Scientist: The target is competence protein J (ComJ) from Paenisporosarcina, or possibly one domain of it: MGNFYIKYDTTLQSNETYWFPLMTELLPVFTEVEVHCREDEKEAIYKIKPYAHTIRFESGFVIFTMPLNYRLKDLLLYEVSEGNRVIPWFRLVFKRNGSHICTVKQHGTELFFYQISIEDAKEIESFFPENTTIEYME

The starting design is a 63-residue minibinder: MKKLTLEEAPEKFKEEVKEFNDVIPDDMKIILVVDEEDYELIVEGSKSGDDFSYTAIKIPKNN

Modelled complex:
Amino acid sequence: MGNFYIKYDTTLQSNETYWFPLMTELLPVFTEVEVHCREDEKEAIYKIKPYAHTIRFESGFVIFTMPLNYRLKDLLLYEVSEGNRVIPWFRLVFKRNGSHICTVKQHGTELFFYQISIEDAKEIESFFPENTTIEYME
Amino acid sequence: MKKLTLEEAPEKFKEEVKEFNDVIPDDMKIILVVDEEDYELIVEGSKSGDDFSYTAIKIPKNN
């Protein structure tokens, strides 16, 4: 078991990113998500607000917490395109039954997986280009 | 430079809620977290129209 970090270089892809194939596999595992928006990114805020159950203000972020229902999973798979960014939100924290599993940071350019097996890390790595920066920390 | 005090925290909470009023439905749980050097301030509450309901606490850091 170890912490697994990925730094994704958006210049390595000319079309589709890792997001759809990876999230197709991962979203069924998660039960809830925190969505962290910078306070000045109003479009990102408006996109997620219909799904929010709790709102938190912290350190210049507006943070929405909600369960991952069917509609939200569809949003996350099919409605995330925003210019040069993988996702429109600054940070997503995915959980399973209250346990932190995965954090996607910096609009999708950094991913962190908490305490996963090396076997799972290798499977996740396969969704990224060959020269992607990767670190596994036992 | 200037730390927010427990006495000031409710007004900060109201400012944030008013700034985001168009995204916050009535009766939704709202939390403000202010992370100062020696303590953390938490204001938890909700709004109903122009009225606020909240509780503010101060949590010391490190011991």
């Amino acid at each position: 078991m170890g912490n697994f970090y990925i730094k994704y270089d958006t210049t390595l892809q000319s079309n589709e990113t890792y997001w759809f194939p990876l999230m197709t596999e991962l979203l069924p595992v998660f039960t809830e998500v925190e969505v962290h928006c910078r306070e000045d990114e109003k479009e990102a805020i408006y996109k997620i607000k219909p799904y929010a159950h709790t709102i938190r203000f912290e350190s210049g972020f507006v943070i929405f917490t909600m369960p991952l229902n069917y509609r939200l999973k569809d949003l996350l798979l099919y409605e995330v395109s925003e210019g040069n960014r993988v996702i429109p939100w600054f940070r997503l924290v995915f959980k399973r039954n209250g346990s932190h599993i995965c954090t996607v940071k910096q609009h999708g350019t950094e991913l962190f997986f908490y305490q996963i097996s090396i076997e799972d890390a290798k499977e996740i790595e396969s969704f990224f280009p060959e020269n992607t920066t990767i670190e596994y920390m036992e | 430079m200037k730390k927010l005090t427990l006495e000031e925290a409710p007004e900060k909470f109201k400012e944030e809620v008013k700034e985001f009023n168009d995204v916050i439905p009535d009766d939704m749980k709202i939390i403000l977290v202010v992370d100062e050097e020696d303590y953390e301030l938490i204001v938890e509450g909700s709004k109903s129209g122009d009225d606020f309901s909240y509780t503010a606490i101060k949590i010391p850091k490190n011991n």

How does it sit on the target?

Colleague: Every verdict on binding here comes from a predicted interface, and the structures too are computed, not measured. The binder's first strand runs along a target strand, with binder Lys29, Ile31 and Val33 making backbone hydrogen bonds to target Ile55 and Phe57. Binder Glu16, Phe20, Ile24, Ile30 and Leu32 gather around that phenylalanine. Asp22 and Val23, on the binder's first helix, meet a target helix carrying Ile45, Tyr46 and Lys49, while binder Met28 reaches from a loop to target His53 and Ile55.

Scientist: Take each binder mutant against the parent, meaning the best design so far. What does Leu4Met do?

Colleague: It is favored by the calculation and becomes the parent. Position 4 lies in a loop, and neither leucine nor the more flexible methionine keeps a steady contact with the target, so the contacts don't explain the gain.

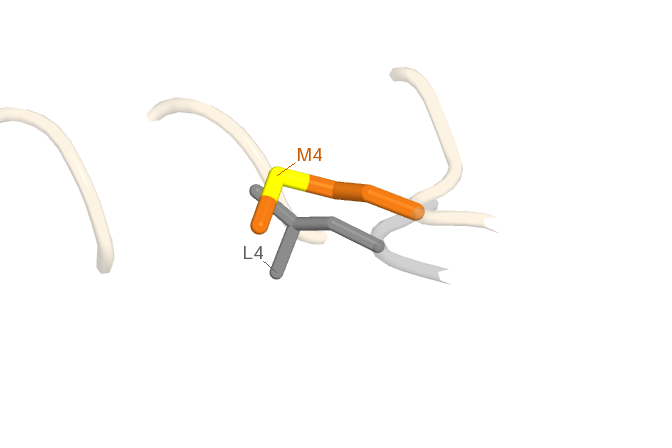
Leu4Met, with the old side chain in gray and the new in orange; target residues, blue in the close-ups, are too distant to appear here. Each close-up shows one of several predicted models, with close polar atoms joined by dashes; the description keeps to bonds found in a majority of the models.

Scientist: And Phe52Val, in the third strand?

Colleague: The calculation favors it, and it is carried forward with Met4. Neither the ring nor the smaller valine has a lasting contact with the target. Elsewhere, target Thr54 now rests against binder Met28 instead of Ile31. The binder may settle a little differently, though that is only an inference.

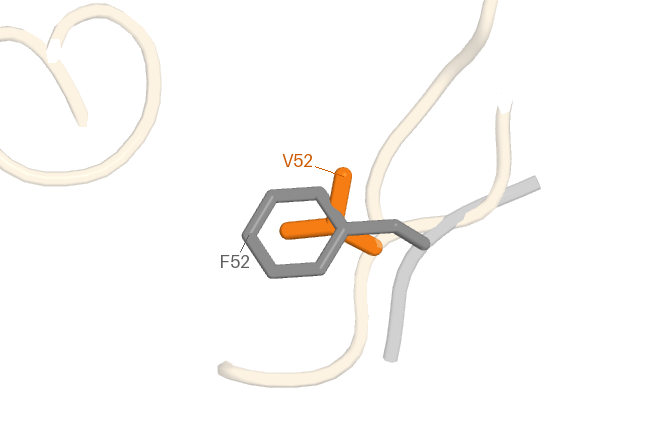
Phe52Val, with no target residue near enough to be drawn.

Scientist: How does Leu32Ile fare?

Colleague: It is strongly disfavored. Leu32, in the first strand, lies against target Phe57, and with isoleucine the prediction cannot place the binder with confidence. The two side chains are equal in size and both hydrophobic, but isoleucine branches closer to the backbone. That suggests this spot depends on shape as well as on being nonpolar.

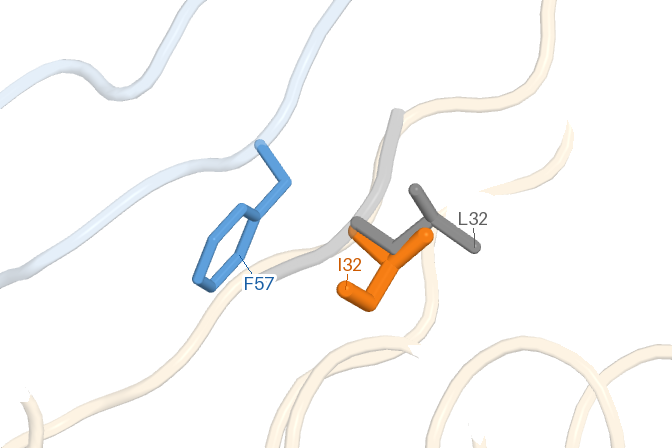
Leu32Ile beside target Phe57.

Scientist: What about Asp35Lys, further along that strand?

Colleague: The calculation is indifferent, so Asp35 stays. The aspartate has no regular partner on the target, whereas lysine forms a salt bridge with target Glu58. Charged groups give up favorable contact with water when they pair, which may be why the new bridge brings no clear predicted benefit.

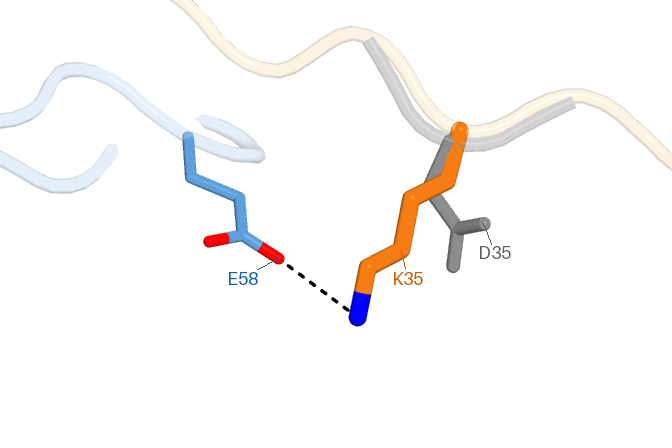
Asp35Lys with target Glu58.

Scientist: What happens with Glu19Ile, in the first helix?

Colleague: That mutant is heavily disfavored. Binder Glu19 sits near target Glu39, another negative charge, yet replacing it with isoleucine leaves no reliable binding arrangement. The contacts don't account for this. Perhaps the position needs a polar side chain, or the helix takes poorly to one branched so near its backbone.

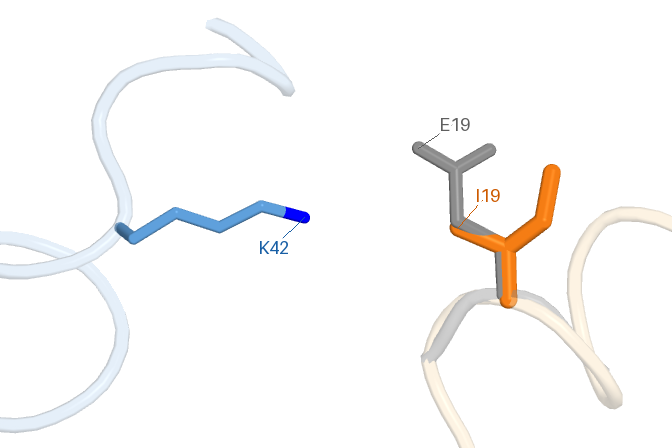
Glu19Ile with target Lys42.

Scientist: And Met28Val, in the loop before the first strand?

Colleague: The calculation disfavors it by a wide margin. Methionine stretches across target His53, Thr54 and Ile55, while valine reaches only Ile55. Binder Phe20 picks up target Ile45, and binder Glu19 is no longer close to target Glu39, but these shifts don't compensate. A long, flexible side chain seems necessary to cover this stretch of target strand.

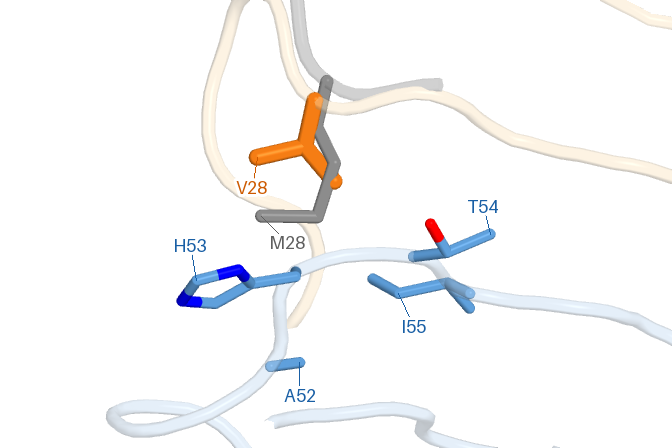
Met28Val alongside target Ala52, His53, Thr54 and Ile55.

Scientist: What does Glu16Lys do in the first helix?

Colleague: It is favored, and joins Met4 and Val52 in the parent. Glutamate puts a negative charge beside target Glu39. Lysine makes a salt bridge there and still leans on target Phe57. Turning repulsion into attraction while keeping the packing is the likely benefit. In addition, binder Met28 gains target Ala52 and binder Ile31 regains target Thr54, although binder Glu40 comes near the like-charged target Glu58.

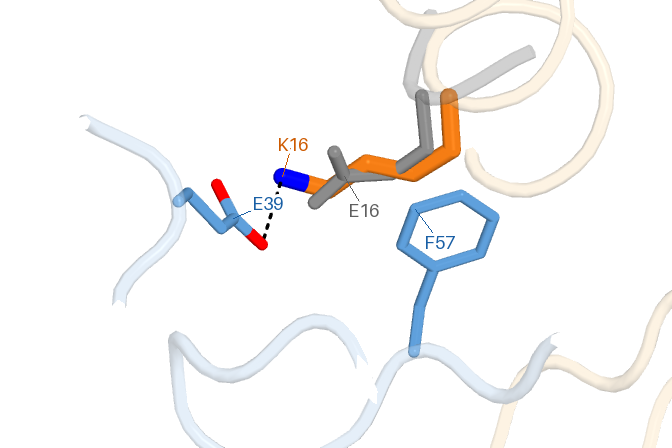
Glu16Lys with target Glu39 and Phe57.

Scientist: How does Val23Asp compare with that parent?

Colleague: It comes out about level, and valine is retained. From the end of the first helix, Val23 touches target Ile45, Tyr46 and Lys49. Aspartate keeps Ile45 and Lys49 and forms a salt bridge with the latter, but it loses Tyr46, and binder Asp22 loses its hydrogen bond to that tyrosine. The gain and the losses plausibly cancel.

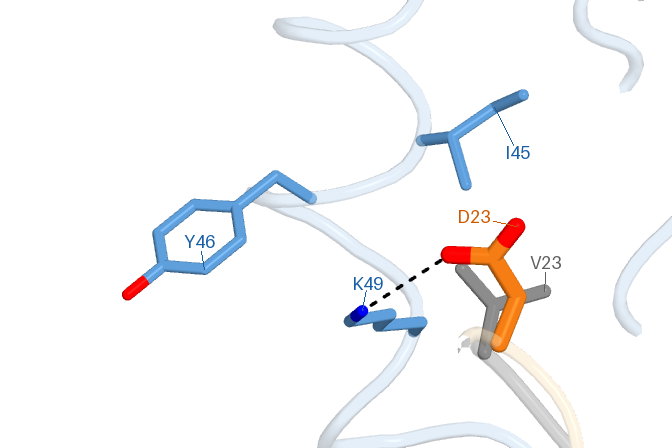
Val23Asp facing target Ile45, Tyr46 and Lys49.

Scientist: What about Phe20Leu, on the same helix?

Colleague: The calculation strongly disfavors it. The phenylalanine ring spans target Glu39, Phe57 and Val62. Leucine holds on to Phe57 and Val62 but not Glu39, and binder Ile24 also loses touch with Phe57. A smaller, nonaromatic side chain probably fills this space too poorly to support the packing around it.

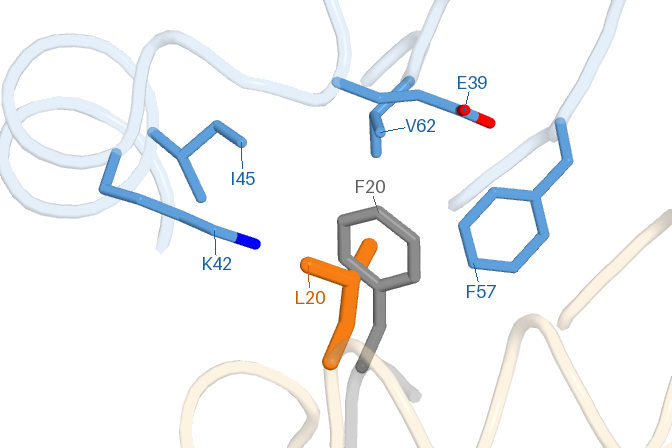
Phe20Leu among target Glu39, Lys42, Ile45, Phe57 and Val62.

Scientist: And Val33Ile, in the first strand?

Colleague: It makes no real difference and isn't kept. Both residues lie against target Arg56 and Glu58 and share a backbone hydrogen bond with target Phe57. There appears to be room for the extra carbon, but it finds no new partner.

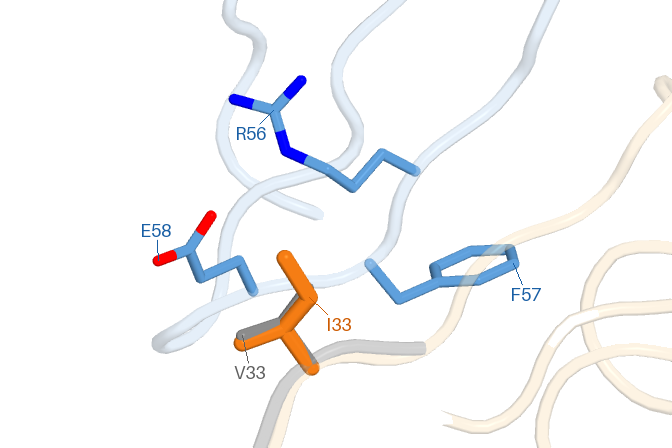
Val33Ile next to target Arg56, Phe57 and Glu58.

Scientist: How is Phe20Met judged?

Colleague: It is sharply disfavored. Of the ring's target partners, methionine retains only Phe57, giving up Glu39 and Val62, and binder Val23 loses target Lys49. Taken with the leucine mutant, this suggests that hydrophobicity is not enough at position 20 and that a broad, flat ring matters.

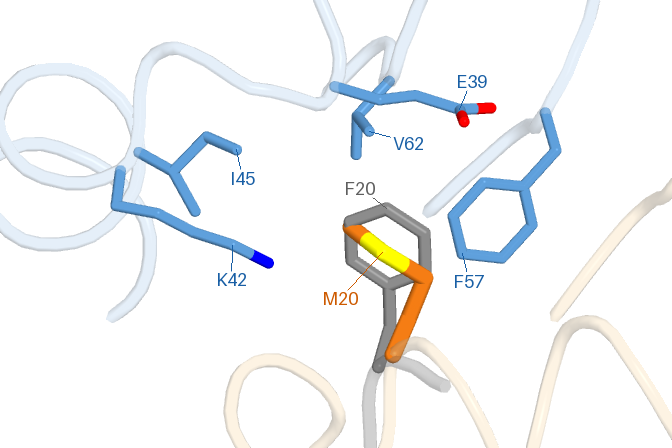
Phe20Met among target Glu39, Lys42, Ile45, Phe57 and Val62.

Scientist: What comes of Glu19Arg?

Colleague: The calculation rates it about the same, so Glu19 remains. Arginine replaces the like-charge pairing with a salt bridge to target Glu39, and binder Val23 gains target Phe64. Binder Lys16 already pairs with Glu39 in the parent, so another positive charge may add little. Since either charge is tolerated and isoleucine is not, a long, polar residue suited to a helix seems more important here than the sign.

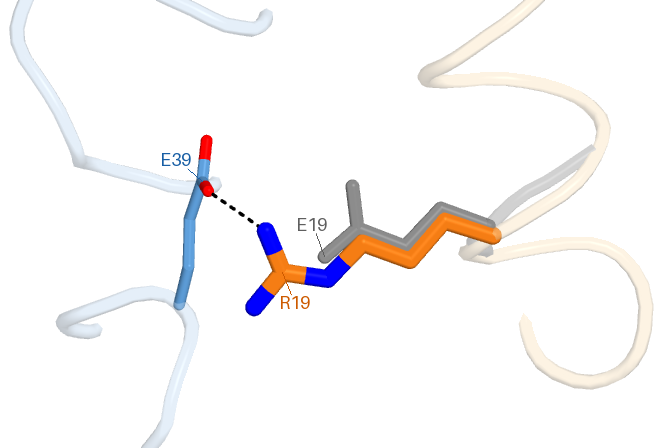
Glu19Arg with target Glu39.

Scientist: And Lys16Val?

Colleague: That replacement is disfavored. Valine still touches target Phe57 but cannot form the salt bridge with target Glu39. Binder Ile31 also loses target Thr54, while binder Glu19 ceases to be near Glu39. The result fits the idea that lysine's charge contributes something beyond its packing.

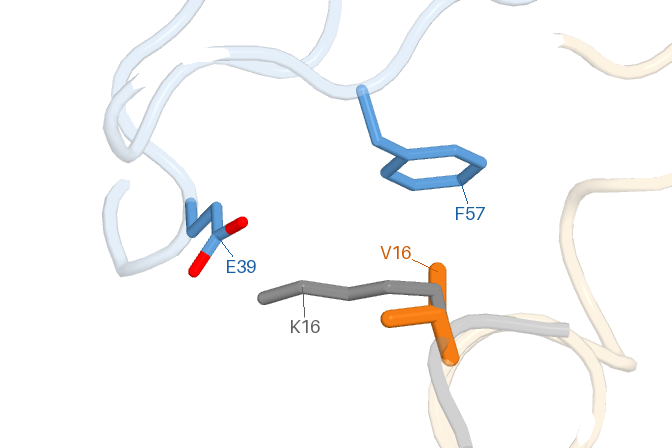
Lys16Val with target Glu39 and Phe57.

Scientist: Where does Phe20Trp land?

Colleague: Roughly even with the parent, which keeps phenylalanine. Tryptophan preserves the contacts with target Glu39, Phe57 and Val62 and adds Ile45, while binder Val23 gains target Phe64. Both aromatic residues serve where leucine and methionine fall short, which supports the case for a ring, but the larger ring offers no clear predicted advantage.

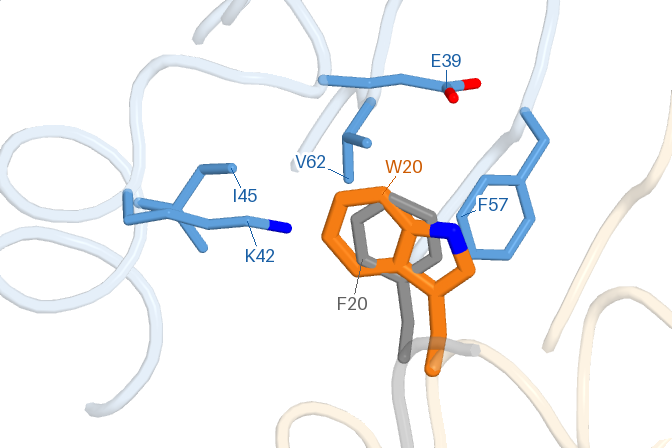
Phe20Trp among target Glu39, Lys42, Ile45, Phe57 and Val62.

Scientist: What about Asp22Pro, in the first helix?

Colleague: It is disfavored by a large margin. Asp22 rests on target Tyr46 and hydrogen bonds to it, and also has a backbone hydrogen bond with target Lys49. Proline maintains none of these. The losses spread, as binder Phe20, Val23 and Ile24 part from target Glu39, Ile45 and Ile55 respectively, although binder Lys29 gains a backbone bond to target His53. Proline lacks the amide hydrogen that a helix uses, so it may distort this segment as well as removing the polar side chain.

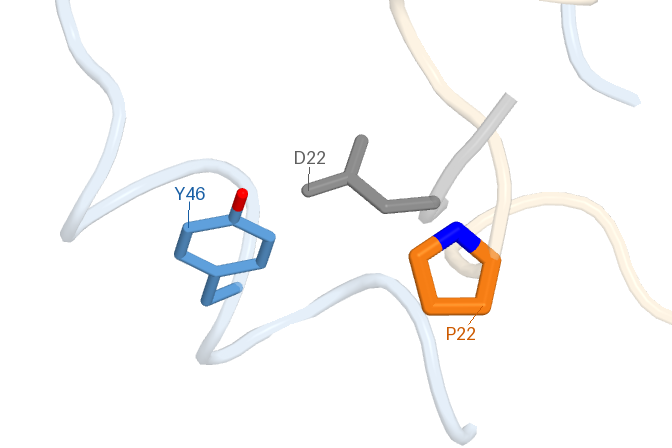
Asp22Pro beside target Tyr46.

Scientist: How does Val23Trp do?

Colleague: The calculation heavily disfavors it. Tryptophan keeps valine's contacts with target Ile45, Tyr46 and Lys49 and extends to Ile55, Val62 and Phe64. However, binder Asp22 loses its hydrogen bonds to Tyr46 and Lys49, and binder Met28 loses target Thr54. The bulky ring probably pushes its neighbors out of position. The Tyr46 bond also disappears in Val23Asp at no net cost, so that loss alone may not explain the drop.

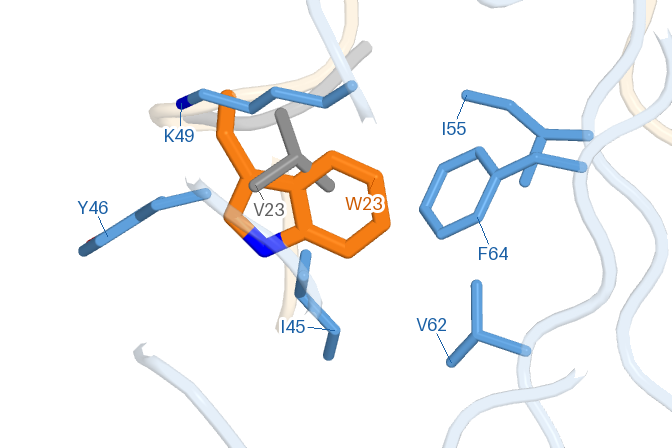
Val23Trp with target Ile45, Tyr46, Lys49, Ile55, Val62 and Phe64.

Scientist: And Ile31Met, in the first strand?

Colleague: It is neither favored nor disfavored, and Ile31 stays. Methionine keeps the backbone hydrogen bonds to target Ile55 and Phe57 and the contact with Arg56, but gives up Thr54. Binder Glu40 is also no longer near target Glu58. This position seems to work largely through its backbone, which leaves some freedom for the side chain.

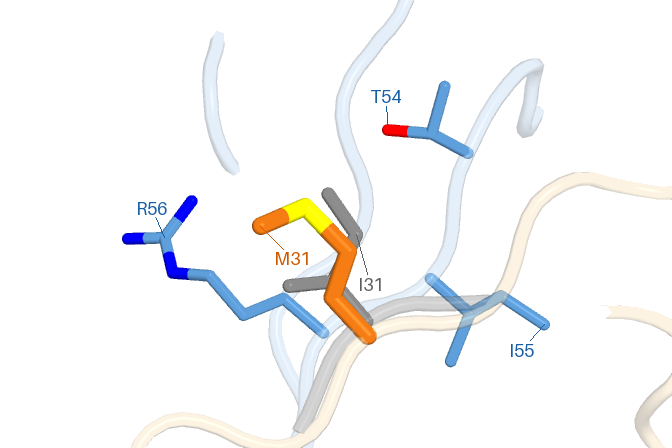
Ile31Met alongside target Thr54, Ile55 and Arg56.

Scientist: What does Lys16Gly do?

Colleague: It is strongly disfavored by the calculation, which finds no dependable placement for the binder. Glycine has no side chain to pair with target Glu39 or cover target Phe57, and it tends to loosen helices. Either the lost packing or the added flexibility could explain why it fares worse than valine, which still reaches Phe57.

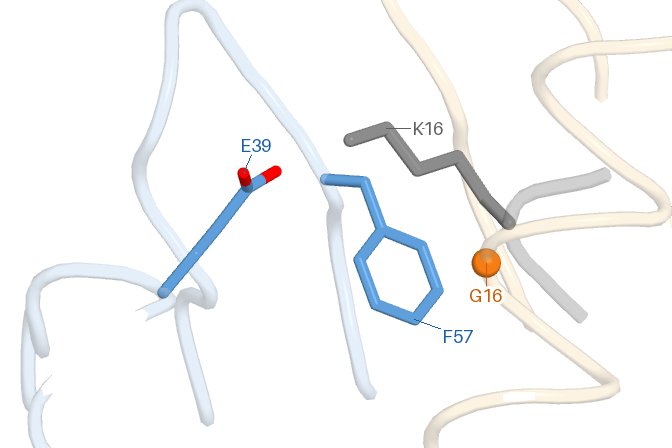
Lys16Gly with target Glu39 and Phe57.

Scientist: Which design comes out best overall?

Colleague: Leu4Met/Glu16Lys/Phe52Val, which is strongly favored over the starting design and has a confidently predicted interface. Its sequence is: MKKMTLEEAPEKFKEKVKEFNDVIPDDMKIILVVDEEDYELIVEGSKSGDDVSYTAIKIPKNN

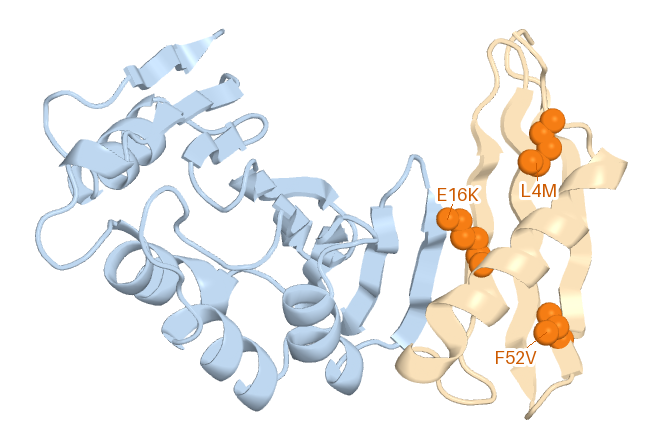
The whole final complex, with the target in pale blue, the binder in pale orange and the side chains of Leu4Met/Glu16Lys/Phe52Val as orange spheres.

Scientist: So what does this target want from a binder?

Colleague: The predictions favor backbone pairing from binder positions 29, 31 and 33 to target Ile55 and Phe57, with well-fitted nonpolar side chains around Phe57. On the binder, that means an aromatic ring at 20 and leucine at 32, along with methionine's reach at 28. They favor lysine at 16, which both covers target Phe57 and pairs with target Glu39. Facing the target helix, they prefer aspartate at 22 and a compact residue at 23. Position 19 accepts a long polar residue of either charge, and 31 and 33 tolerate the modest hydrophobic replacements tried. Met4 and Val52 are favored without steady target contact.

The things to avoid are nonaromatic residues at 20, isoleucine at 19 or 32, short side chains at 16 or 28, proline at 22 and great bulk at 23. Extra contacts or salt bridges do not by themselves improve predicted binding. The one new bridge that the predictions favor also removes a repulsion and preserves the packing around it.